The target is a phage gp6-like head-tail connector protein, from a family that helps join the capsid to the tail in tailed bacteriophages. The binder is an antibody Fv, with heavy-chain residues marked H: and light-chain residues marked L:. Target residues carry no prefix, and numbering runs sequentially along each chain shown.

Target sequence: MIKVLIATSEELCKDVLRVDELVDTPLIRSAMLYAVAYLFEHREEANHHDLKETLYHLLGGLRKEVF

Starting design: VH: QVQLQESGPGLVKPSETLSLTCTVSGGSVGSSNSNWGWIRQPPGKGLEWIGSIFHGGKTYYNPSLKSRVTISVDTSKNQFSLKMNSMTAADTAVYYCARIKLVLYVGEPSYVAISFDYWGQGTLVTVSS VL: QSALTQPPSVSGAPGQRVAISCTGSSANINPNNDVHWYQQLPRTAPKLLIYGNNRRRSGVPDRFSGSQSGTSASLVITGLQPEDEADYFCQSVDRSQKAFVFGTGTKVTVL

In silico complex, binder last:
Amino acid sequence: MIKVLIATSEELCKDVLRVDELVDTPLIRSAMLYAVAYLFEHREEANHHDLKETLYHLLGGLRKEVF
Amino acid sequence: QVQLQESGPGLVKPSETLSLTCTVSGGSVGSSNSNWGWIRQPPGKGLEWIGSIFHGGKTYYNPSLKSRVTISVDTSKNQFSLKMNSMTAADTAVYYCARIKLVLYVGEPSYVAISFDYWGQGTLVTVSS
Amino acid sequence: QSALTQPPSVSGAPGQRVAISCTGSSANINPNNDVHWYQQLPRTAPKLLIYGNNRRRSGVPDRFSGSQSGTSASLVITGLQPEDEADYFCQSVDRSQKAFVFGTGTKVTVL
């Protein structure tokens, strides 16, 4: 279970940031830990829309132009 | 695993338009993390970037080719395409399609590293009368 | 036009160390603008070998290593093998022109 939650959280962060790979940093690590804890607490729920919205607010300022 | 395959004519007459298509398998051409490019290599020479198309339809072209080049995506066929007008003998090359890889580095400043992680096998296009 | 300069060729015997330089302007190679490396075996497409200056792609032997310092980057092959005989290209971007930039290419010959 925990491996799946970590993988899901990483994919959500990459999707929010529109990148294929993240270089680990304190902010990215904190967002992933939040997502893992959220998914673990809400593991019986079918929909995690609130999580994705929260990640947009936490990470949205890090989205960079390609060039 | 993502795979790319170029298709199109191997022979083009001078002044005519080249039209190439790249078929993507093992992934979606239109997904939010999907970005694509065209690169060419004249026989015995180096690599030249032609242009790229990013998620959302944003295009970037090599300034030296920009007036002649159009890149587009067809999500229904899971393909992206290259059109290049006014072909000359100097345009004879192997043409590659490729997938763009984006890596985010968070720092001061943050930046995105940009490379090509999957390539098609290439298709030779000869411009001759 | 290519903005990154590489030597046209390098050679070494099996087991030896070879290094390939890649030099550019401060706009094309700097701490916030990484260099990537491609291997092109004879009559094949290029394949990504090293990305982000020094990150080996999965399946790439650890005898391949990359580095970047100032306006230059380097690809090093230790323990040179016959199958390493290929063309090698570096690549970065020009953020002001919003363009990809390839190196001039280096042929590695195994003696």

The site centres on a short strand, Glu21 to Val23, flanked by the loop residues Arg18 to Asp20 and Asp24 to Thr25. Helix residues such as Leu17, Ile28 and Leu62 add a greasy surface on one side, and the tail from Lys64 to Phe67 borders the other. In the starting design, the long CDR-H3 loop lies along the strand: H:Leu102 and H:Leu104 pair with it through their backbones, while light-chain residues gather around Phe67.

Everything said here about structure and binding comes from computation; nothing has been measured in a laboratory. Each trial is compared with the template, the best design so far, and only changes that improve predicted binding enter it.

## Trial 1: H:V106S

This change replaces a valine in CDR-H3 with serine. It is predicted to improve binding, and it enters the template. H:Val106 rests against Thr25, Ile28 and Leu62. H:Ser106 gives up Leu62 but hydrogen-bonds to Thr25 through both its backbone and its side chain. Elsewhere, H:Ser110 loses its contact with Lys64. A small residue may simply suit this position better than a bulkier, greasy one.

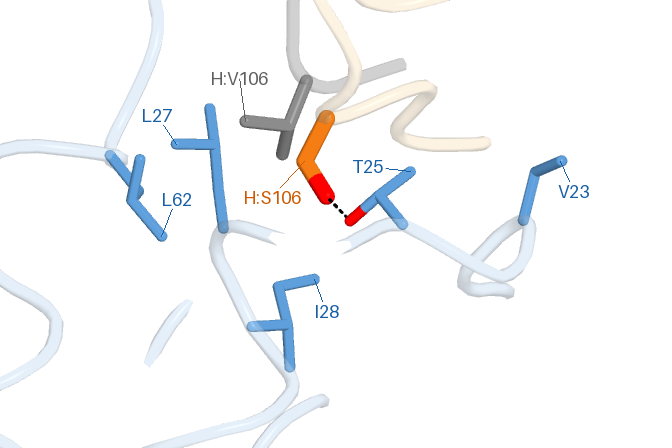
H:V106S, with the old side chain in gray, the new one in orange and target residues Val23, Thr25, Leu27, Ile28 and Leu62 in blue. These views use one predicted model apiece and draw its polar contacts as dashes; the description keeps to bonds found in a majority of the models.

## Trial 2: H:G57E/L:A99S

One change sits in CDR-H2, the other in CDR-L3. Together they are predicted to boost binding, and both are carried forward. The contacts do not explain why. Neither H:Gly57 nor H:Glu57 steadily touches the target, and position L:99 only grazes Phe67 before and after. The salt bridge between H:Arg99 and Asp20 even disappears, and the two changes cannot be separated.

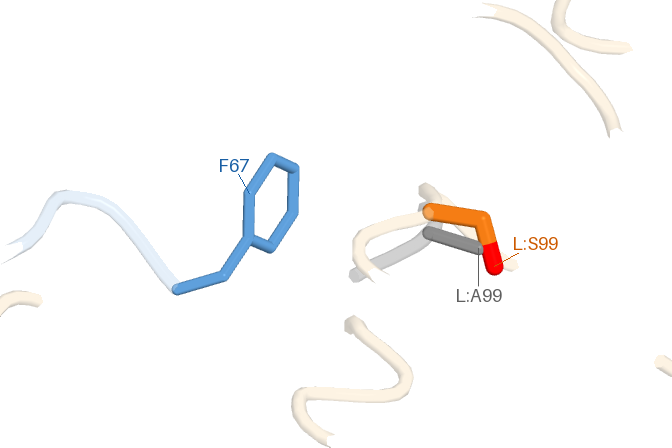
L:A99S beside target residue Phe67.

## Trial 3: H:S110V/H:V112I/L:F100V

Two changes fall in CDR-H3 and one in CDR-L3. The trio is predicted to improve binding and joins the template. H:Val110 now lies against Leu62 and Lys64, where H:Ser110 makes only marginal contact with Lys64. H:Ile112 stays on Lys64, and L:Val100 stays on Phe67. Nearby, H:His55 gains a side-chain hydrogen bond to the backbone of Arg18, while H:Tyr60 and H:Leu102 reach Val66. Added nonpolar contact is a likely contributor, though no single change can be credited.

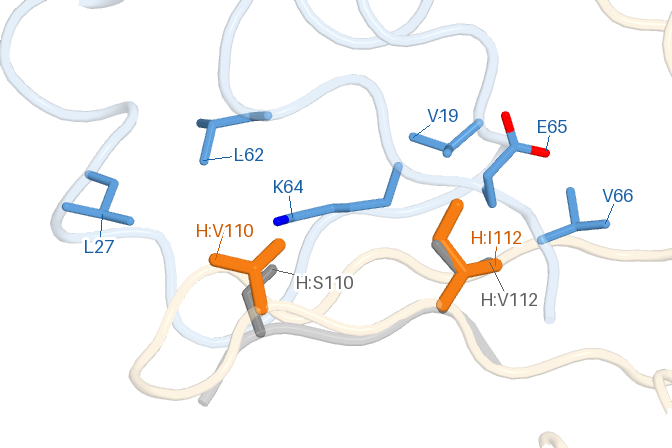
H:S110V and H:V112I, with target residues Val19, Leu27, Leu62, Lys64, Glu65 and Val66.

## Trial 4: H:Y105F/H:S106V/L:Q97E

This trial alters two neighbours in CDR-H3 and one residue in CDR-L3. It is predicted to impair binding, so the template stands. H:Phe105 keeps the contact with Val23, and L:97 has no steady contact either way. The visible loss is at H:106. In the template, H:Ser106 bonds through its backbone to Val23 and Asp24, and through its side chain to the backbone of Asp24 and Thr25. H:Val106 replaces all of this with contacts to Thr25 and Leu62. Lost hydrogen bonding may matter, but the changes are mixed.

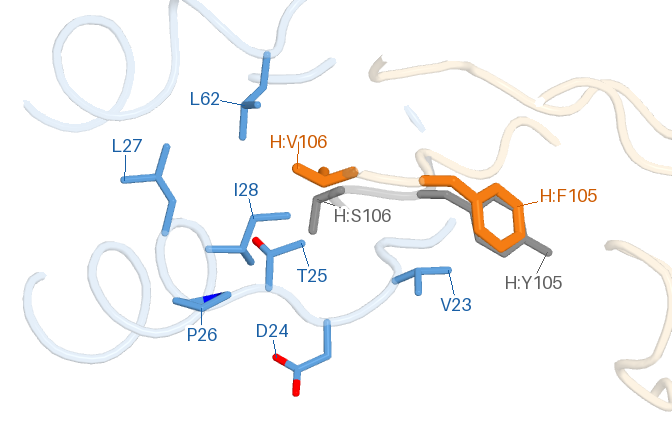
H:Y105F and H:S106V, with target residues Val23, Asp24, Thr25, Pro26, Leu27, Ile28 and Leu62.

## Trial 5: H:S106V

Here the valine returns to H:106 alone, and it is predicted to diminish binding. H:Val106 keeps its backbone bond with Val23 and gains contact with Leu27 and Leu62, but the bonds to Asp24 and Thr25 are gone. The extra greasy contact apparently does not compensate for the small serine, which agrees with Trial 1.

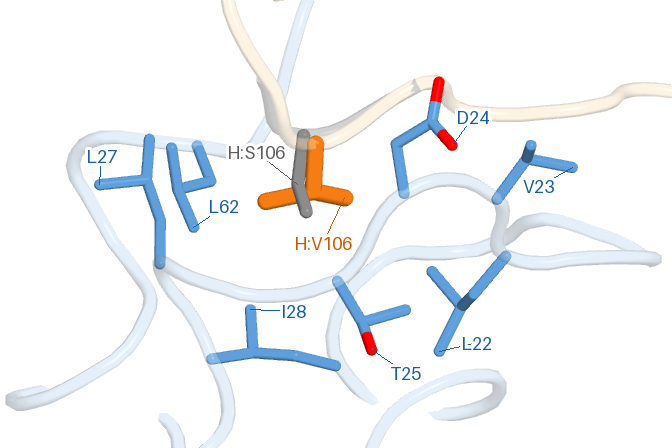
H:S106V, with target residues Leu22, Val23, Asp24, Thr25, Leu27, Ile28 and Leu62.

## Trial 6: H:S106V/H:Y111H

The same valine is now paired with a histidine further along CDR-H3. The pair is predicted to impair binding. H:Val106 makes the same contacts as in Trial 5, and position H:111 has no steady target contact with either residue. H:Val103 also loses Val23. The valine alone could account for the result, leaving no clear sign of what histidine contributes.

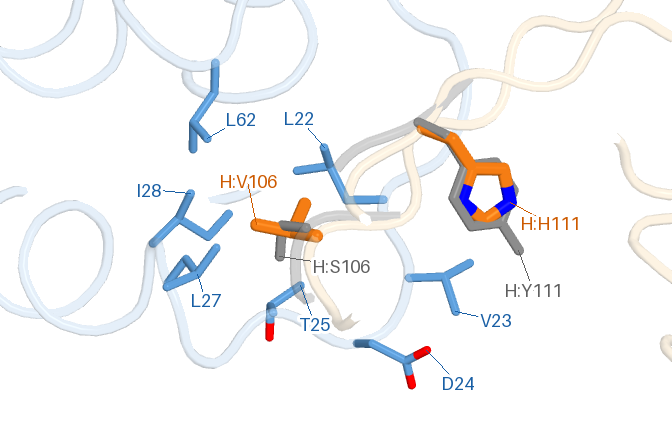
H:S106V and H:Y111H, with target residues Leu22, Val23, Asp24, Thr25, Leu27, Ile28 and Leu62.

## Trial 7: H:D117L

This change, late in CDR-H3, swaps an acidic residue for a greasy one. Predicted binding stays about the same, and the template is kept. Neither residue steadily touches the target, but the surroundings shift: H:Asn33 loses its contacts with Val19 and its hydrogen bond to Asp20, while H:Arg99 regains a salt bridge with Asp20. These effects may offset each other.

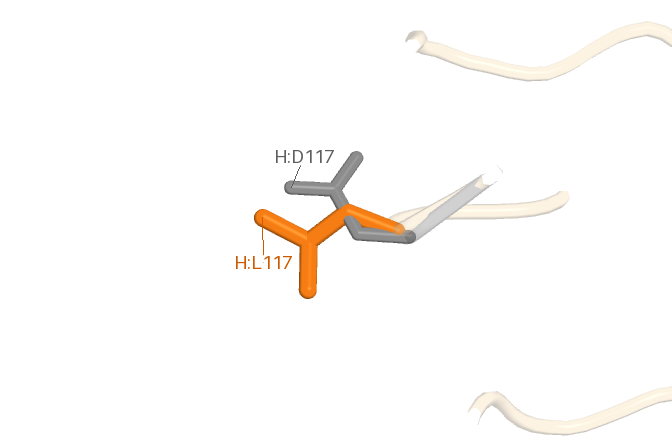
H:D117L, with no target residue close enough to be drawn.

## Trial 8: H:G107K

A glycine in CDR-H3 becomes lysine, with almost no effect on predicted binding. H:Gly107 pairs with Asp24 backbone to backbone; H:Lys107 instead forms a salt bridge with that acidic residue. H:Ser106 loses its bond to the backbone of Thr25, and H:Leu104 loses Leu17. The gain from opposite charges may be cancelled by these losses.

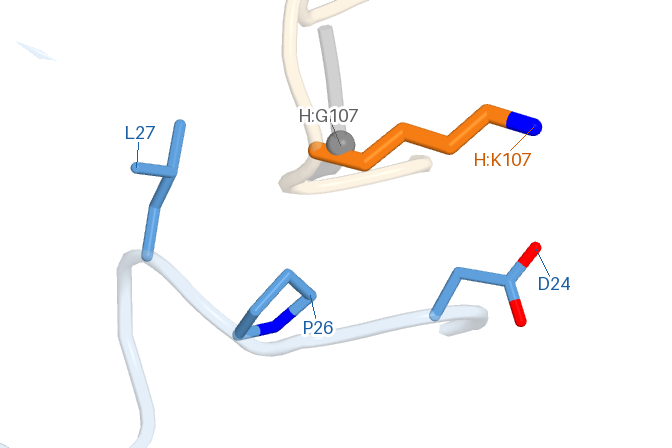
H:G107K, with target residues Asp24, Pro26 and Leu27.

## Trial 9: H:D117L/L:Q97E

The leucine of Trial 7 is combined with a glutamate in CDR-L3. Once more, predicted binding is roughly level with the template. Neither position has steady target contact, and the surrounding shifts match Trial 7: H:Asn33 loses its bonds to Val19 and Asp20, and H:Arg99 pairs with Asp20. The added negative charge at L:97 has no visible consequence.

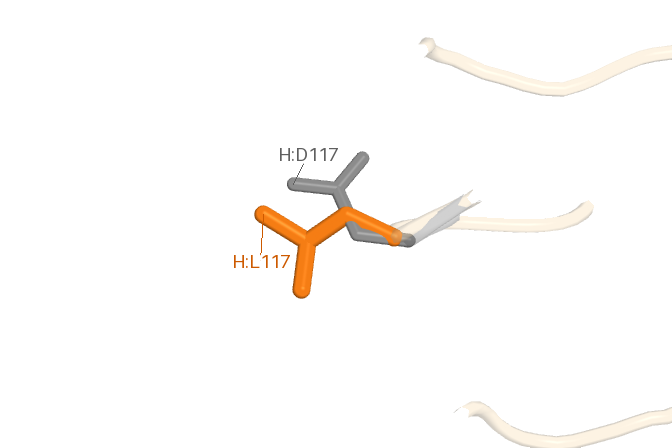
H:D117L, with no target residue close enough to be drawn.

## Trial 10: H:S32Y/H:H55Q/H:L104I

These changes span CDR-H1, CDR-H2 and CDR-H3. Together they are predicted to diminish binding greatly, and none is kept. H:Tyr32 settles on Asp15, H:Gln55 bonds to the side chain of Arg18 rather than its backbone, and H:Ile104 keeps its backbone pairing and even adds Leu62. Meanwhile H:Ser106 loses bonds to Val23 and Asp24, and H:Val103 loses Val23. Disturbed contacts along the strand may contribute, but the cause cannot be assigned to one change.

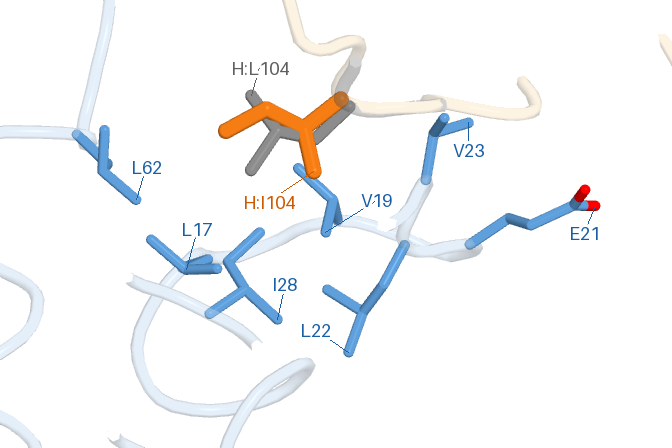
H:L104I, with target residues Leu17, Val19, Glu21, Leu22, Val23, Ile28 and Leu62.

## Trial 11: H:S106V/H:I112V/H:D117K

All three changes lie in CDR-H3, and the set is predicted to impair binding severely. H:Val106 again trades hydrogen bonds for contacts with Thr25, Ile28 and Leu62. H:Val112, smaller than isoleucine, makes only marginal contact around Lys64. H:Lys117 does not steadily touch the target, though H:Asn33 loses its bonds to Val19 and Asp20. Valine at H:106 is already unfavorable alone; what deepens the loss remains unresolved.

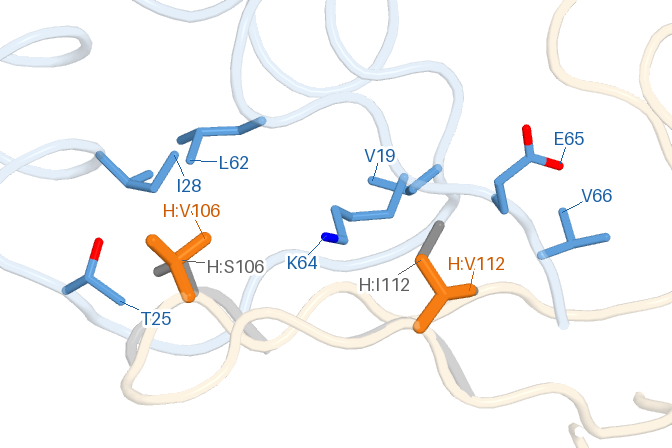
H:S106V and H:I112V, with target residues Val19, Thr25, Ile28, Leu62, Lys64, Glu65 and Val66.

## Trial 12: L:S99L

A larger, greasy residue replaces serine in CDR-L3, and predicted binding hardly moves. L:Leu99 grazes Phe67 no more firmly than L:Ser99 does. L:Arg95 loses its side-chain bond to the backbone of Val66, apparently without a clear penalty. The position may be too peripheral for size to matter much.

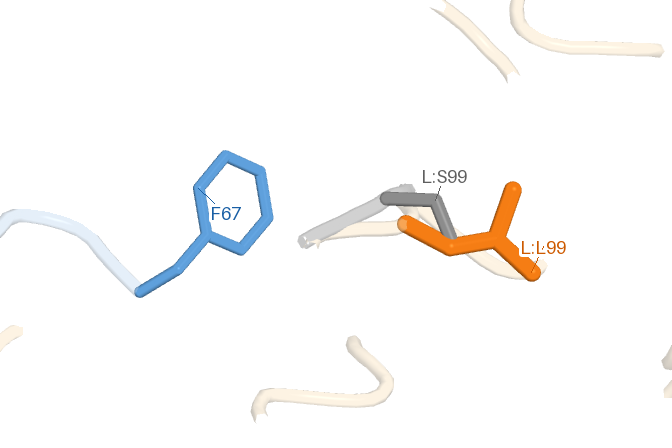
L:S99L beside target residue Phe67.

## Trial 13: H:G107R

Arginine now takes the glycine position in CDR-H3. The prediction is again about even with the template. H:Arg107 forms a salt bridge with Asp24 and touches Pro26, but the glycine's backbone pairing with Asp24 is lost, as is the bond from H:Ser106 to the backbone of Thr25. As with lysine, favorable charge may only balance what is given up.

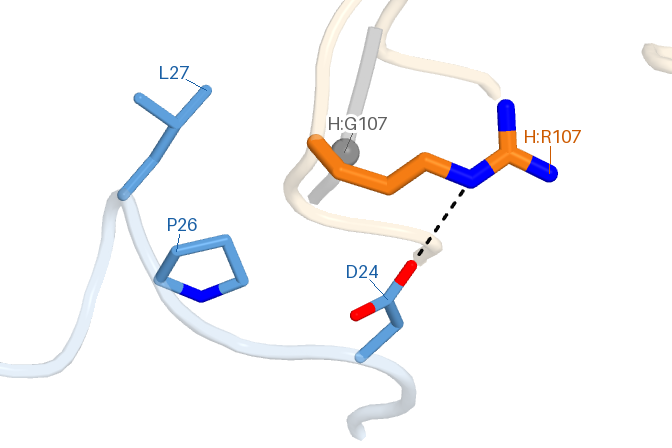
H:G107R, with target residues Asp24, Pro26 and Leu27.

## Trial 14: L:S99F

An aromatic ring enters CDR-L3 close to Phe67, yet predicted binding is essentially unchanged. L:Phe99 still makes only slight contact with Phe67. Aromatic character alone seems to add little at this marginal position.

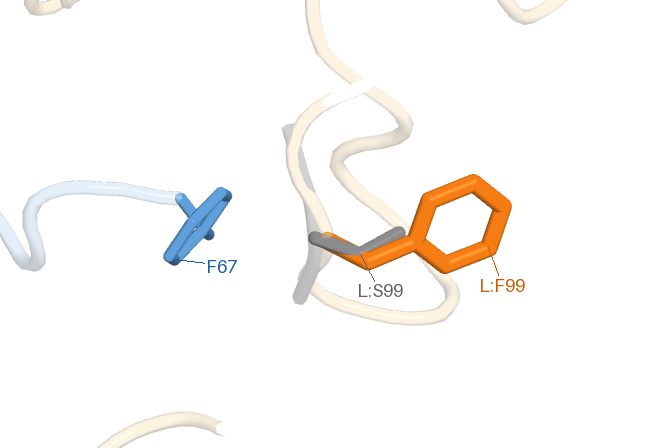
L:S99F beside target residue Phe67.

## Trial 15: H:L102F/L:R55K

One change is in CDR-H3, the other in CDR-L2. The pair is predicted to diminish binding drastically. In the template, H:Leu102 lies against Val19 and Val66 and hydrogen-bonds through its backbone to Asp20 and Glu21, while L:Arg55 touches Val23. Neither replacement can be placed reliably, so the new contacts are unknown. The bulkier phenylalanine may fit poorly, but the two effects are not separated.

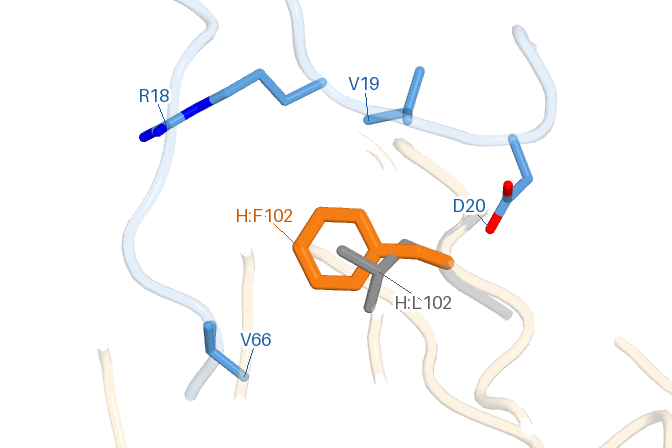
H:L102F, with target residues Arg18, Val19, Asp20 and Val66.

## Trial 16: L:R95W/L:S99V

Both changes sit in CDR-L3, and together they are predicted to impair binding. L:Arg95 bonds to the backbone of Val66 and lies against Phe67; L:Trp95 touches both residues without that bond. L:Val99 still only grazes Phe67. Contacts from H:Tyr60, H:Ile112 and L:Val100 to the tail region also vanish. Since Trial 12 loses the same arginine bond at no clear cost, that loss alone is unlikely to explain the drop.

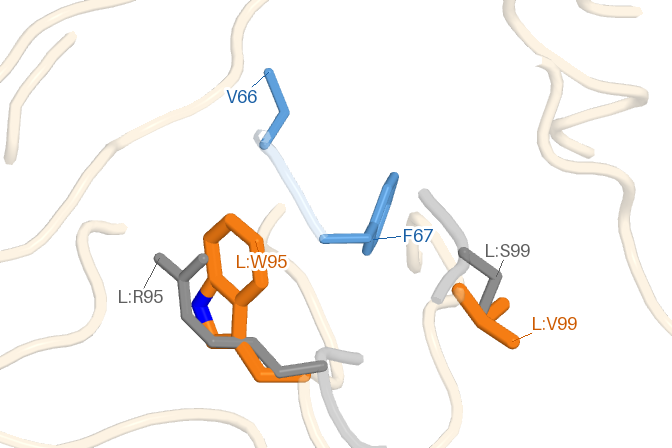
L:R95W and L:S99V, with target residues Val66 and Phe67.

## Trial 17: H:S32V/H:F54Y/H:S106G

These changes touch all three heavy-chain CDRs, and predicted binding remains about the same. H:Val32 stays marginal near Asp15 and Arg18, and H:Tyr54 keeps Val66 and Phe67. H:Gly106 loses the serine's hydrogen bonds and only brushes Val23 and Thr25. Small size at H:106 may therefore matter more than those bonds, unless another change compensates.

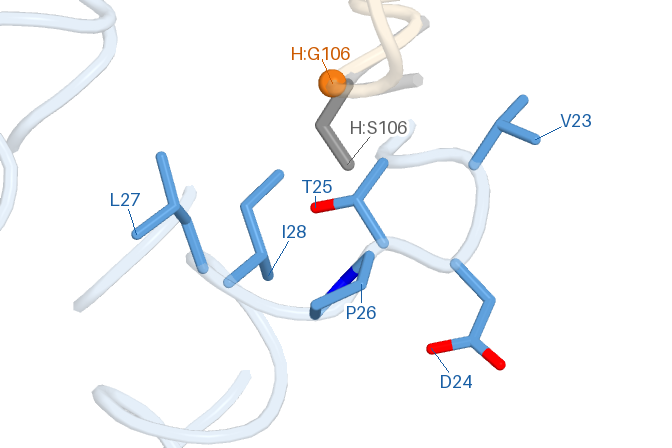
H:S106G, with target residues Val23, Asp24, Thr25, Pro26, Leu27 and Ile28.

## Trial 18: H:L104V

A single change in CDR-H3 shortens a leucine to valine, and it is predicted to diminish binding strongly. H:Val104 keeps its backbone pairing with Glu21 and Val23 and still touches Val19 and Leu22, but it loses Leu17. H:Ser106 also loses bonds to Val23 and Thr25. The smaller side chain probably fills this greasy patch less well.

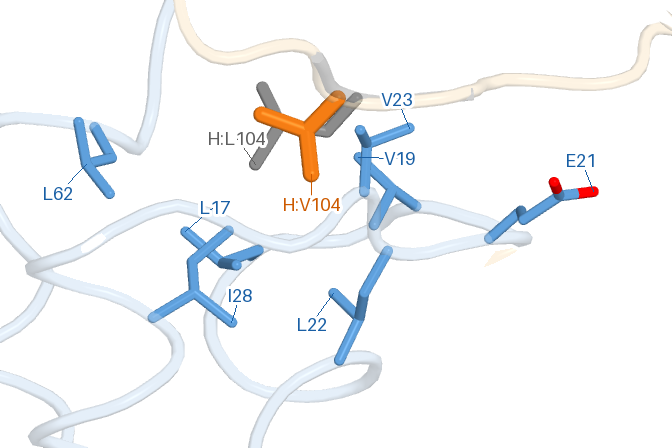
H:L104V, with target residues Leu17, Val19, Glu21, Leu22, Val23, Ile28 and Leu62.

## The best design

The overall best is the template set in Trial 3. It carries H:G57E, H:V106S, H:S110V, H:V112I, L:A99S and L:F100V. Its predicted binding is far better than that of the starting design, though its modelled interface deserves only moderate confidence.

Final design: VH: QVQLQESGPGLVKPSETLSLTCTVSGGSVGSSNSNWGWIRQPPGKGLEWIGSIFHGEKTYYNPSLKSRVTISVDTSKNQFSLKMNSMTAADTAVYYCARIKLVLYSGEPVYIAISFDYWGQGTLVTVSS VL: QSALTQPPSVSGAPGQRVAISCTGSSANINPNNDVHWYQQLPRTAPKLLIYGNNRRRSGVPDRFSGSQSGTSASLVITGLQPEDEADYFCQSVDRSQKSVVFGTGTKVTVL

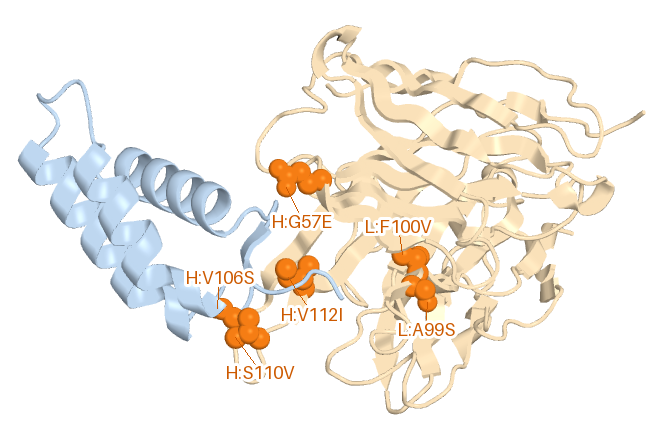
The whole final complex, with the target in pale blue, the binder in pale orange and the side chains that differ from the start as orange spheres.

## What this target wants from a binder

The predictions favor a CDR-H3 that pairs with the Glu21 to Val23 strand through its backbone and places leucine at H:104 among Leu17, Val19 and Leu22. Valine there is costly by itself; isoleucine appears only in a poor combination. Leucine at H:102 also looks worth keeping, although phenylalanine was tested only alongside another change.

At H:106, beside Asp24 and Thr25, the predictions favor a small residue. Serine does better than valine, and glycine is tolerated in combination. Next door, H:107 accepts glycine, lysine or arginine, so a positive charge facing Asp24 is permitted but not clearly rewarded.

Near Leu62 and Lys64, valine at H:110 and isoleucine at H:112 belong to a favorable set, but their separate worth is unknown. Around Val66 and Phe67, an aromatic residue at H:54 and arginine at L:95 are reasonable to retain; tryptophan at L:95 appears only in a weaker pair. L:99 tolerates serine, leucine or phenylalanine, so it offers little leverage. The clearest things to avoid are valine at H:106 and a shortened side chain at H:104.